# Substitutions in an antibody Fv against a DUF1857 protein

The target is a DUF1857 domain-containing protein from Streptomycetaceae.

Target sequence: MRTISATVPVNEPGRPDEVHLDRDDVWAGLLDKAQNAVPYVAGMQECTVVERRPDGLVREVVIHGERIREEVVFHPKRRVTFSRHDERATWLIHNDIAEDENGLTLTFSATMEIEEGEEGDGQAARVRVGYLEALRTTLARTRENVAAGSMVSVG

Starting Fv: VH: EVQLVESGGSVVQPGRALRLSCAASGIKFRLFRMYWVRQAPGKGLEWLGYIDGVGDTAYYADSVKGRFTISRDNSKNTLYLQMNSLRIEDTAVYYCAKDLFRFPDFPFLIGVWGQGTTVTVSS VL: QSVLTQPRSVSGSPGQSVTISCTGTSSNNFGKNDASWYQQHPGKAPKFMIYDANERSSGVPDRFSGSKSGNTASLIISGLQAEDEADYYCSSQANNNTMVFGGGTQLTVL

Backbone model:
Amino acid sequence: MRTISATVPVNEPGRPDEVHLDRDDVWAGLLDKAQNAVPYVAGMQECTVVERRPDGLVREVVIHGERIREEVVFHPKRRVTFSRHDERATWLIHNDIAEDENGLTLTFSATMEIEEGEEGDGQAARVRVGYLEALRTTLARTRENVAAGSMVSVG
Amino acid sequence: EVQLVESGGSVVQPGRALRLSCAASGIKFRLFRMYWVRQAPGKGLEWLGYIDGVGDTAYYADSVKGRFTISRDNSKNTLYLQMNSLRIEDTAVYYCAKDLFRFPDFPFLIGVWGQGTTVTVSS
Amino acid sequence: QSVLTQPRSVSGSPGQSVTISCTGTSSNNFGKNDASWYQQHPGKAPKFMIYDANERSSGVPDRFSGSKSGNTASLIISGLQAEDEADYYCSSQANNNTMVFGGGTQLTVL
């Protein structure tokens, strides 16, 4: 089992024209991503909520032509957890809102089984690059929604 | 070590059917998307289609759609290509291939190839 | 007909560098998809060389490298050796959950 992660600042210094996001804004973006992931995730073709729960939901997604069922748990304003329990892989994904000395941060992480050696290192590198892109997309879309006065309903 | 071994290639007449097999070893076969690719004599590579790890979903190139069927038996670690209504232009070396990564979150990427089996369609 | 365009042939002398290009169309470009590259010696199965534009497969010498600029991917072979004489194919994921190969490039080592 290996954990791969990427972290970006929510509000980058030197971008005075960008809408400032607070923790509630970022949380709303993560809730939208959990329920309507197609605009946020490369290769995602479909995202359907099939069950709602007090602390989360179950969704079915189609990624690169394959249908996957994901269980999603919300830890309000702190973390969204995605888990898959199928024969292809057992893995755990977290989207975390935190702070460091420079302000709010957003981290996407995955814990999964990967092969040892160069093939597995390639998997890990690809996950990390994909997460950097997904982090930037998530924040950009969240800013667009805040600027337009749009808010995602709590699921 | 991953190995893919195709079999079932032969000489057949136009209009006939033929089934190719690909035996996989050295992997958890059910975790990987699998592909068929062919190469006509003196020509380039042509992607034919893929099947997902569980065997529920397959996609085909337009050139073979409706005539060819990809299936798999995960209990036997075997991939199949059923070819119906064979035509002279189906003459080729047929390769099976394995996706490089086992997770569906990655784009399609052919990693490991078999050595191929030859199909000749002639009168 | 391939939607990925490669030169039909390239040549070089031992020790030189050669570049093999792979250009997509406006409807199938490398802005969102990355190229992979395959080597095929006569009578042999293709061998996977490069993925994600510039990542080498296990066991591929570091004199093989890839790059992407705009709608063109490139395979660069430095320190050319006689055993590099082969056909080279680029590939990309295409629309509708499909893949496509380029037409192939014959490399001759003189």
């Amino acid at each position: 089992m290996r954990t791969i992660s990427a972290t970006v600042p929510v509000n980058e210094p030197g971008r005075p024209d960008e809408v400032h996001l607070d923790r509630d804004d970022v949380w709303a973006g993560l809730l939208d991503k959990a329920q309507n992931a197609v605009p946020y995730v490369a290769g995602m073709q479909e995202c359907t909520v099939v069950e709602r729960r007090p602390d989360g939901l179950v969704r079915e997604v189609v990624i690169h032509g394959e249908r996957i069922r994901e269980e999603v748990v919300f830890h309000p304003k702190r973390r969204v957890t995605f888990s898959r329990h199928d024969e292809r892989a057992t893995w755990l994904i977290h989207n975390d809102i935190a702070e460091d000395e420079n302000g709010l941060t957003l981290t996407f992480s995955a814990t999964m089984e990967i092969e040892e050696g160069e093939e597995g290192d390639g998997q890990a590198a690809r996950v990390r690059v994909g997460y950097l892109e997904a982090l930037r997309t998530t924040l950009a879309r969240t800013r667009e929604n805040v600027a337009a006065g749009s808010m995602v309903s709590v699921g | 070590e991953v190995q893919l071994v195709e079999s079932g290639g032969s000489v057949v007449q136009p209009g006939r059917a033929l089934r190719l097999s690909c035996a996989a070893s050295g992997i958890k076969f059910r975790l990987f998307r699998m592909y068929w690719v062919r190469q006509a004599p003196g020509k380039g590579l042509e992607w034919l289609g893929y099947i997902d790890g569980v065997g529920d979903t397959a996609y085909y190139a337009d050139s073979v759609k409706g005539r060819f069927t990809i299936s798999r038996d995960n209990s036997k670690n075997t991939l199949y290509l059923q070819m119906n209504s064979l035509r002279i232009e189906d003459t080729a070396v047929y390769y099976c291939a394995k996706d490089l990564f086992r997770f569906p979150d990655f784009p399609f990427l052919i990693g490991v190839w078999g050595q191929g089996t030859t199909v000749t369609v002639s009168s | 007909q391939s939607v990925l365009t490669q030169p039909r042939s390239v040549s070089g002398s031992p020790g030189q560098s050669v570049t093999i290009s792979c250009t997509g169309t406006s409807s199938n470009n490398f802005g969102k998809n990355d190229a992979s590259w395959y080597q095929q010696h006569p009578g042999k199965a293709p061998k996977f060389m490069i993925y994600d534009a510039n990542e080498r497969s296990s066991g591929v010498p570091d004199r093989f490298s890839g790059s992407k600029s705009g709608n063109t991917a490139s395979l660069i072979i430095s320190g050319l050796q006689a055993e590099d004489e082969a056909d080279y194919y680029c590939s990309s994921q295409a629309n509708n959950n499909t893949m496509v190969f380029g037409g192939g490039t014959q490399l001759t080592v003189l």

The site spans a loop around His64, strands bearing Trp91 and Met112, and a helix carrying Gln123, Arg126 and Val127. All structures and binding outcomes here are computed predictions, not experimental findings.

Numbering is sequential along each chain. Binder residues are marked heavy or light, and unmarked residues belong to the target. The parent is the best design so far.

## Heavy p.Phe101Ser/p.Phe103His/p.Pro104Thr

Q: Is this mutant predicted to lose affinity?

A: Yes, the predicted loss is large, and the parent stays. In the parent, heavy Phe101 rests against Gln123 and Arg126, heavy Phe103 against Ala89 and Met112, and heavy Pro104 against Glu66 and Ile68. Polar replacements may undo this packing, but the mutant cannot be placed reliably, and no substitution can be blamed alone.

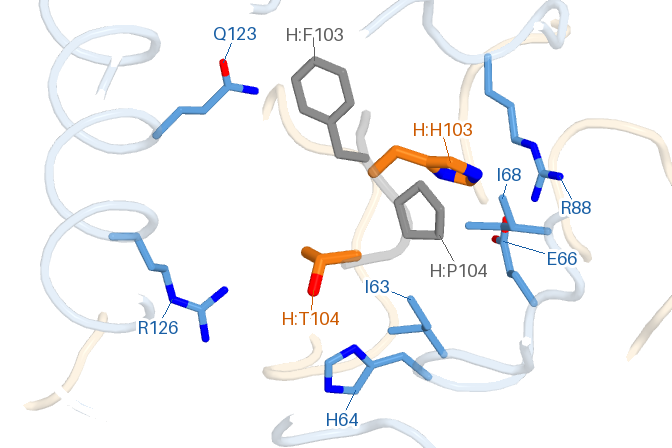
Heavy p.Phe103His/p.Pro104Thr laid onto the parent's pose near His64 and Ile68, with old side chains gray, new ones orange and target residues blue. The close-ups each come from a single predicted structure, whose polar contacts are dashed; only those that persist from model to model count as bonds in the text.

## Heavy p.Phe106Pro

Q: True or false: heavy p.Phe106Pro boosts predicted affinity.

A: True, predicted affinity goes up, and this becomes the parent. Phenylalanine lies against Arg126 and Val127 and hydrogen-bonds through its backbone to His64, whereas proline simply leans on His64. Heavy Arg30 and heavy Tyr59 gain hydrogen bonds to the target's backbone, so the benefit may come from adjustments elsewhere.

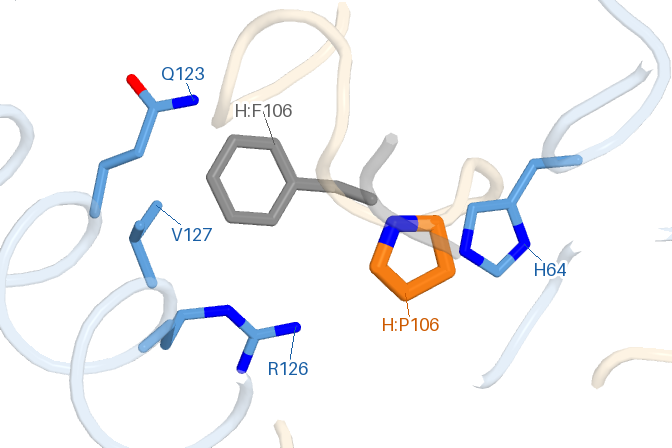
Heavy p.Phe106Pro beside His64, Arg126 and Val127.

## Heavy p.Asp52Glu/p.Asp105Pro

Q: Would you kindly say whether this pair is predicted to improve on the parent?

A: No, it is a large step backward and is dropped. In the parent, heavy Asp52 sits against the like-charged Glu66, and heavy Asp105 forms a salt bridge with Arg126. Glutamate keeps the potentially repulsive charge while proline removes the attractive one, a plausible cause, although the mutant has no dependable pose.

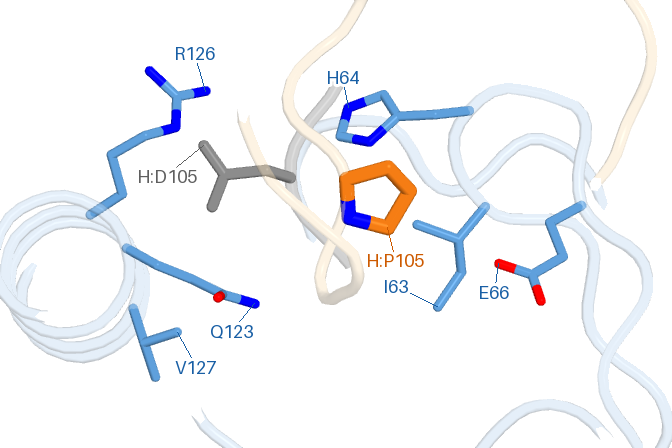
Heavy p.Asp105Pro with His64, Glu66 and Arg126.

## Heavy p.Arg30Ser/p.Arg102Phe

Q: Real talk, is this pair bad news for predicted binding?

A: Yes, modelled binding suffers badly, so the parent stands. Heavy Arg30 pairs with Glu113 and bonds to the Glu87 backbone, while heavy Arg102 bonds to the Glu113 backbone. Removing two positive charges beside this acidic patch may be too costly, but the mutant's own contacts are uncertain.

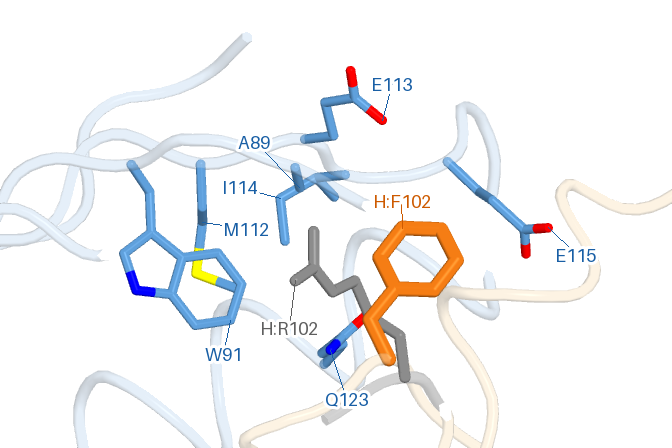
Heavy p.Arg102Phe with Trp91, Met112 and Glu113.

## Heavy p.Asp52Asn/p.Thr57Asn/p.Phe101Ser/p.Pro106Leu

Q: Does this mutant lose predicted affinity?

A: No, it gains predicted affinity, and all four substitutions carry forward. Heavy Asn52 still meets Glu66, now without a like charge, and heavy Asn57 turns a glancing contact into a hydrogen bond to the Gly65 backbone. Heavy Ser101 trades broad helix packing for a hydrogen bond to Gln123. Heavy Leu106 restores the His64 bond and the Arg126 and Val127 contacts that proline lacks. The pose also shifts, so credit cannot be divided.

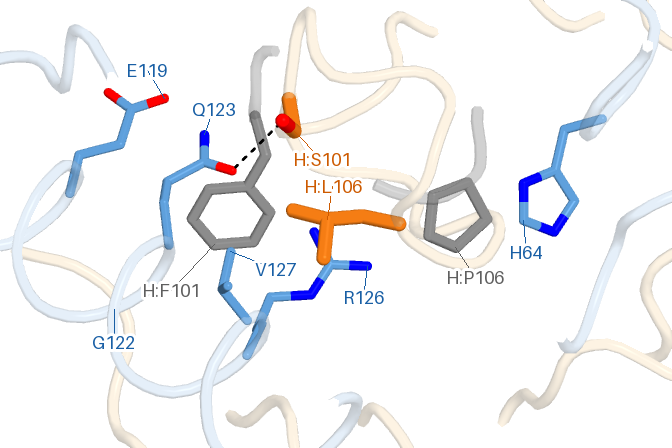
Heavy p.Phe101Ser/p.Pro106Leu near His64, Gln123 and Arg126.

## Heavy p.Arg30His/p.Gly53Ile/p.Leu106Phe

Q: True or false: these substitutions raise predicted affinity.

A: False; predicted affinity goes down, and the parent remains. Heavy His30 offers Glu87 a hydrogen bond in place of a salt bridge. Heavy Ile53 adds packing with Glu66 and Arg88, and heavy Phe106 with Gln123, but heavy Arg102 loses its bond to the Glu113 backbone. The added bulk may not repay the weaker polar contacts.

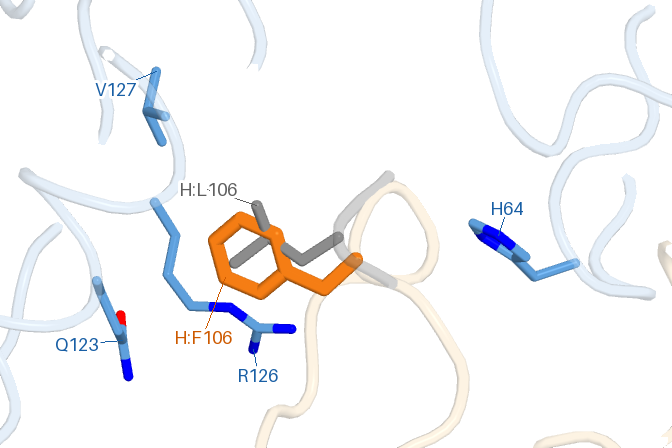
Heavy p.Leu106Phe beside His64, Gln123 and Val127.

## Heavy p.Pro107Leu/p.Leu109Ala and light p.Asn97Arg

Q: Could you say whether this mutant is a predicted improvement?

A: No, it is a major setback and is discarded. Heavy Leu107 keeps proline's backbone bond to Arg126, but heavy Ala109 loses leucine's contact with that residue. Light Arg97 touches Gln45 without asparagine's hydrogen bond. Either loss could matter, as could loosening the loop by removing proline.

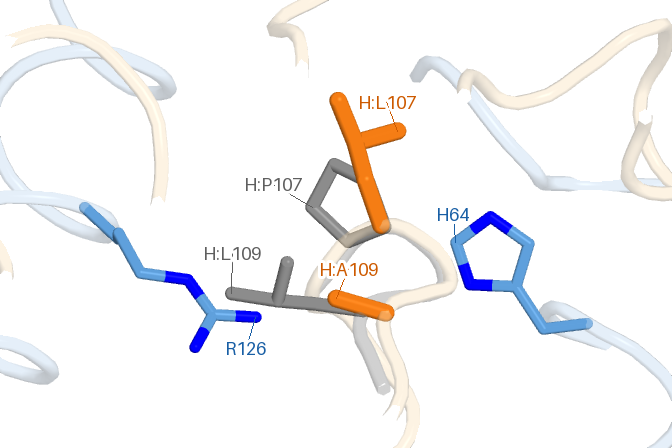
Heavy p.Pro107Leu/p.Leu109Ala with His64 and Arg126.

## Heavy p.Gly55Asp/p.Arg102Phe and light p.Asn97Thr

Q: Frankly, is this combination bad news for modelled binding?

A: No, good news: predicted binding rises, making this the parent. Heavy Phe102 gives up arginine's salt bridges with Glu113 and Glu115 to lie against Trp91 and Gln123, and heavy Phe103 gains Val127. Heavy Asp55 only grazes the target, where glycine has no steady contact, and light Thr97 loses the Gln45 bond. Nonpolar packing may explain the gain. Heavy p.Arg102Phe also appears in the much poorer mutant lacking heavy Arg30, so context probably matters.

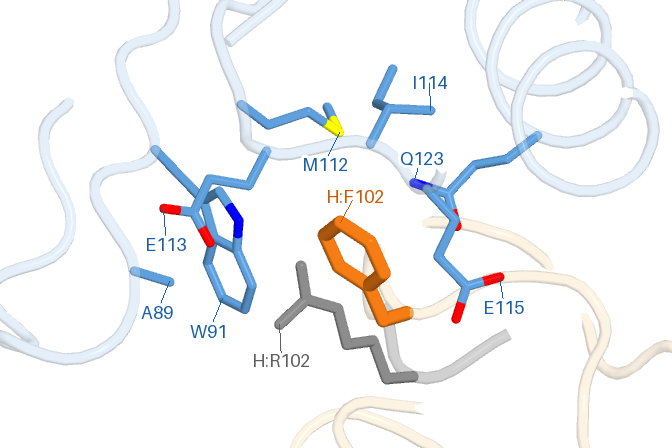
Heavy p.Arg102Phe among Trp91, Glu113 and Gln123.

## Heavy p.Ser101Lys/p.Phe102Leu and light p.Tyr51Ala

Q: Is this mutant expected to lose affinity?

A: Yes, predicted affinity falls sharply, and the parent is kept. Heavy Lys101 puts a positive charge against Arg126, where serine makes a hydrogen bond. Heavy Leu102 leaves Trp91 and Gln123 for Arg88, and light Ala51 loses tyrosine's contact with Arg126. Together they seem to disrupt the hold on the helix.

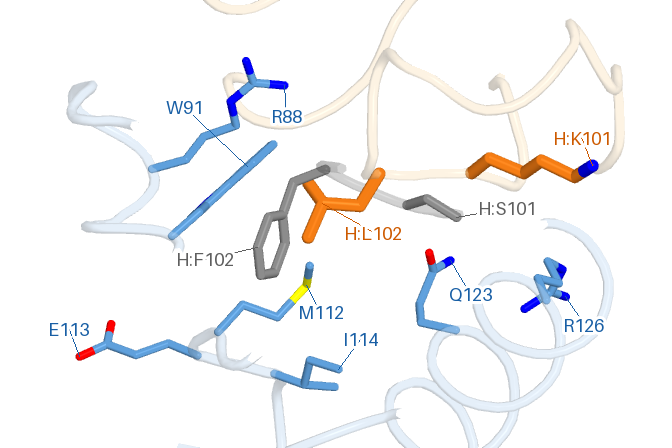
Heavy p.Ser101Lys/p.Phe102Leu with Arg88, Trp91 and Arg126.

## Heavy p.Leu31Lys and light p.Asn96Pro

Q: True or false: this pair boosts computed affinity.

A: True, computed affinity goes up, and both substitutions are kept. Heavy Lys31 lies against Arg88 as leucine does, while light Pro96 keeps Gln45 and releases Gly43. These contacts hardly explain the gain. It may be indirect, since heavy Arg33 gains a hydrogen bond to His64, and the heavy Phe103 backbone gains one to Gln123.

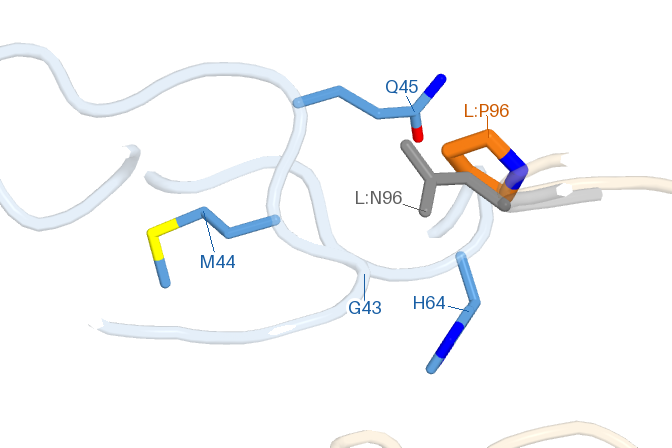
Light p.Asn96Pro beside Gly43, Gln45 and His64.

## Heavy p.Phe103Ile/p.Leu109Val and light p.Ala35Val

Q: Would you tell me whether this mutant is predicted to beat the parent?

A: No, they are roughly equal, so the parent stays. Heavy Ile103 holds Trp91 and Met112 but loses Ile93 and Val127. Heavy Val109 now only skims Arg126, and light position 35 has no steady contact either way. New contacts from heavy positions 101, 102 and 104 may compensate.

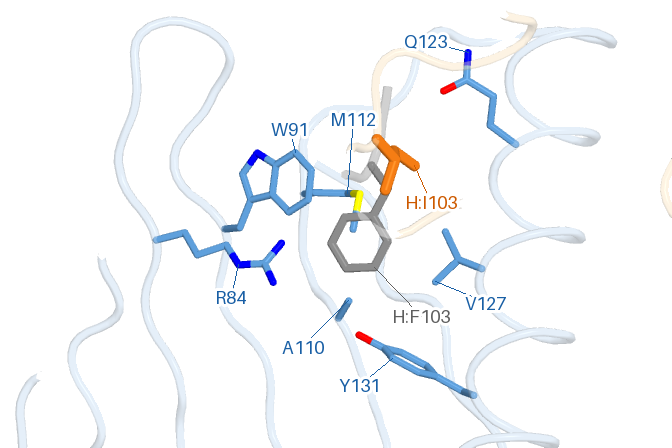
Heavy p.Phe103Ile among Trp91, Met112 and Val127.

## Heavy p.Leu106Met and light p.Ser58Lys

Q: Real talk, do these substitutions hurt predicted binding?

A: Yes, predicted binding suffers, and neither is kept. Heavy Met106 reproduces leucine's contacts with His64, Arg126 and Val127. Light Lys58 loses serine's hydrogen bond to Glu118 and forms no salt bridge despite its complementary charge. That loss, or methionine's greater flexibility, could be responsible.

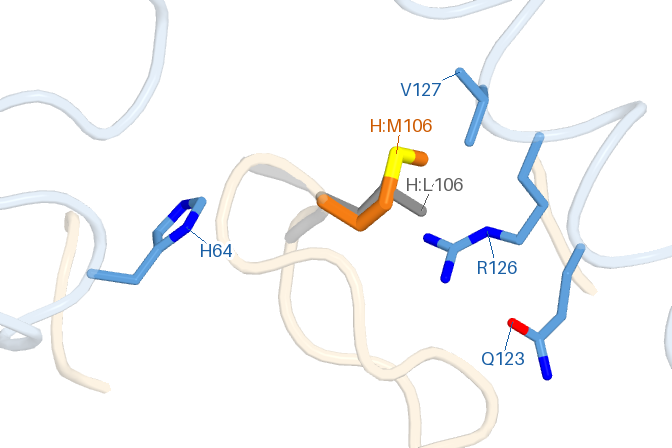
Heavy p.Leu106Met beside His64, Arg126 and Val127.

## Heavy p.Phe32Tyr/p.Phe103Ile/p.Leu109Val

Q: Does this mutant lose modelled affinity?

A: No, modelled affinity is about the same, and the parent remains. The added hydroxyl of heavy Tyr32 allows a hydrogen bond to Glu115, which phenylalanine only brushes. Heavy Ile103 keeps Trp91, Met112 and Val127 and exchanges Ile93 for Ile114, while heavy Val109 scarcely reaches Arg126. Salt bridges to Glu119 and Arg126 disappear, so gains and losses may cancel.

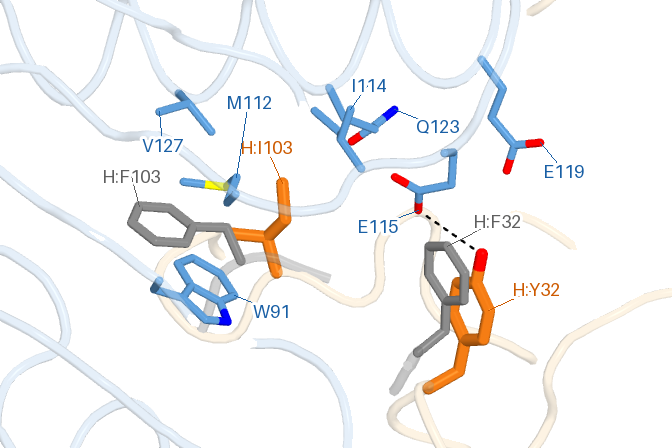
Heavy p.Phe32Tyr/p.Phe103Ile with Trp91, Ile114 and Glu115.

## Heavy p.Leu100Ile/p.Ser101Gly/p.Phe102Ile/p.Phe108Tyr

Q: True or false: this set increases expected affinity.

A: False; expected affinity goes down, and the set is dropped. Heavy Ile100 stays peripheral, and heavy Tyr108 adds a bond to the His64 backbone. However, heavy Gly101 loses the Arg126 hydrogen bond, and heavy Ile102 loses the ring's packing against Met112 and Gln123. These losses plausibly outweigh the additions.

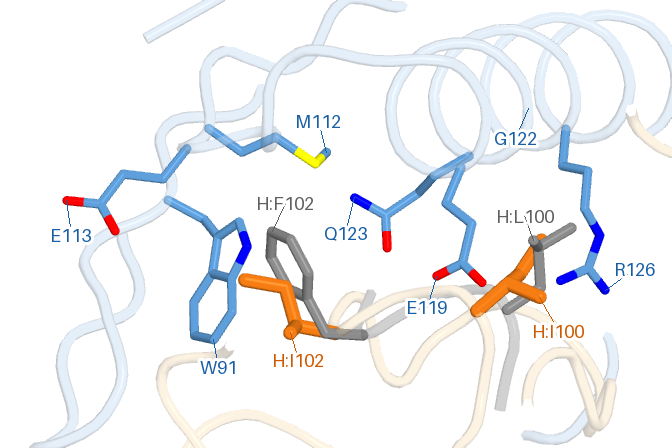
Heavy p.Leu100Ile/p.Phe102Ile near Met112, Gln123 and Arg126.

## Heavy p.Leu106Asp

Q: Would you kindly say whether heavy p.Leu106Asp is a predicted improvement?

A: No, it is a large step backward, and the parent stands. Aspartate preserves the backbone bond to His64 but loses leucine's packing against Arg126 and Val127, and salt bridges from heavy Lys98 and heavy Asp99 disappear. This lone substitution suggests that the position prefers a nonpolar side chain, even beside an arginine.

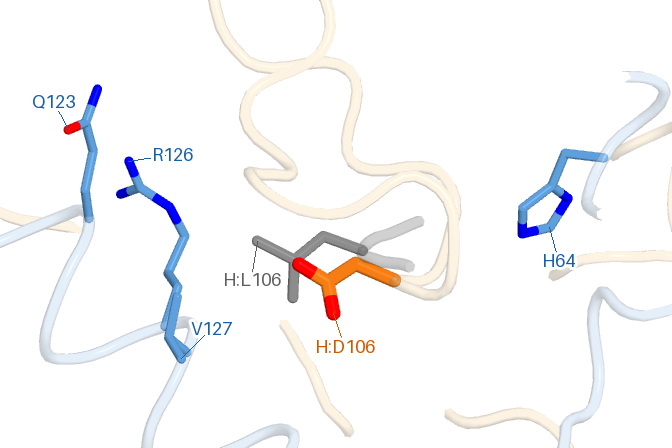
Heavy p.Leu106Asp beside His64, Arg126 and Val127.

## What the target wants

The best design is the mutant that adds heavy p.Leu31Lys and light p.Asn96Pro. It inherits heavy p.Asp52Asn/p.Gly55Asp/p.Thr57Asn/p.Phe101Ser/p.Arg102Phe/p.Phe106Leu and light p.Asn97Thr. It is predicted to bind far better than the start, with a confidently modelled interface.

Final Fv: VH: EVQLVESGGSVVQPGRALRLSCAASGIKFRKFRMYWVRQAPGKGLEWLGYINGVDDNAYYADSVKGRFTISRDNSKNTLYLQMNSLRIEDTAVYYCAKDLSFFPDLPFLIGVWGQGTTVTVSS VL: QSVLTQPRSVSGSPGQSVTISCTGTSSNNFGKNDASWYQQHPGKAPKFMIYDANERSSGVPDRFSGSKSGNTASLIISGLQAEDEADYYCSSQANPTTMVFGGGTQLTVL

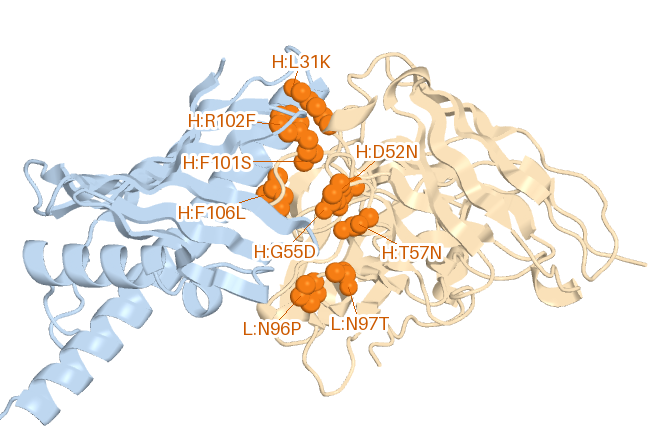
The final complex, with the target pale blue, the binder pale orange and side chains that differ from the start as orange spheres.

The predictions favor an interface carried by the third heavy-chain binding loop, with a nonpolar center. Heavy Phe102 covers Met112 and Gln123, heavy Pro104 meets Ile68 and Trp91, and heavy Leu106 lies on Arg126 and Val127. Heavy position 103 appears to accept phenylalanine or isoleucine against Trp91 and Met112.

Around that center, the favored design has small hydrogen-bonding serines at heavy 101 and light 58, and a neutral residue at heavy 52. It pairs heavy Arg30 with Glu87, heavy Lys98 with Glu119 and heavy Asp105 with Arg84. Arg126 is enclosed by heavy Asp99, heavy Leu109, light Tyr51 and light Asp52.

The clearest thing to avoid is aspartate at heavy 106. More tentatively, because the substitutions come in groups, the predictions disfavor polar residues at heavy 103 and 104, lysine or glycine at heavy 101, aliphatic replacements for heavy Phe102, removing heavy Arg30 and stripping the packing around Arg126.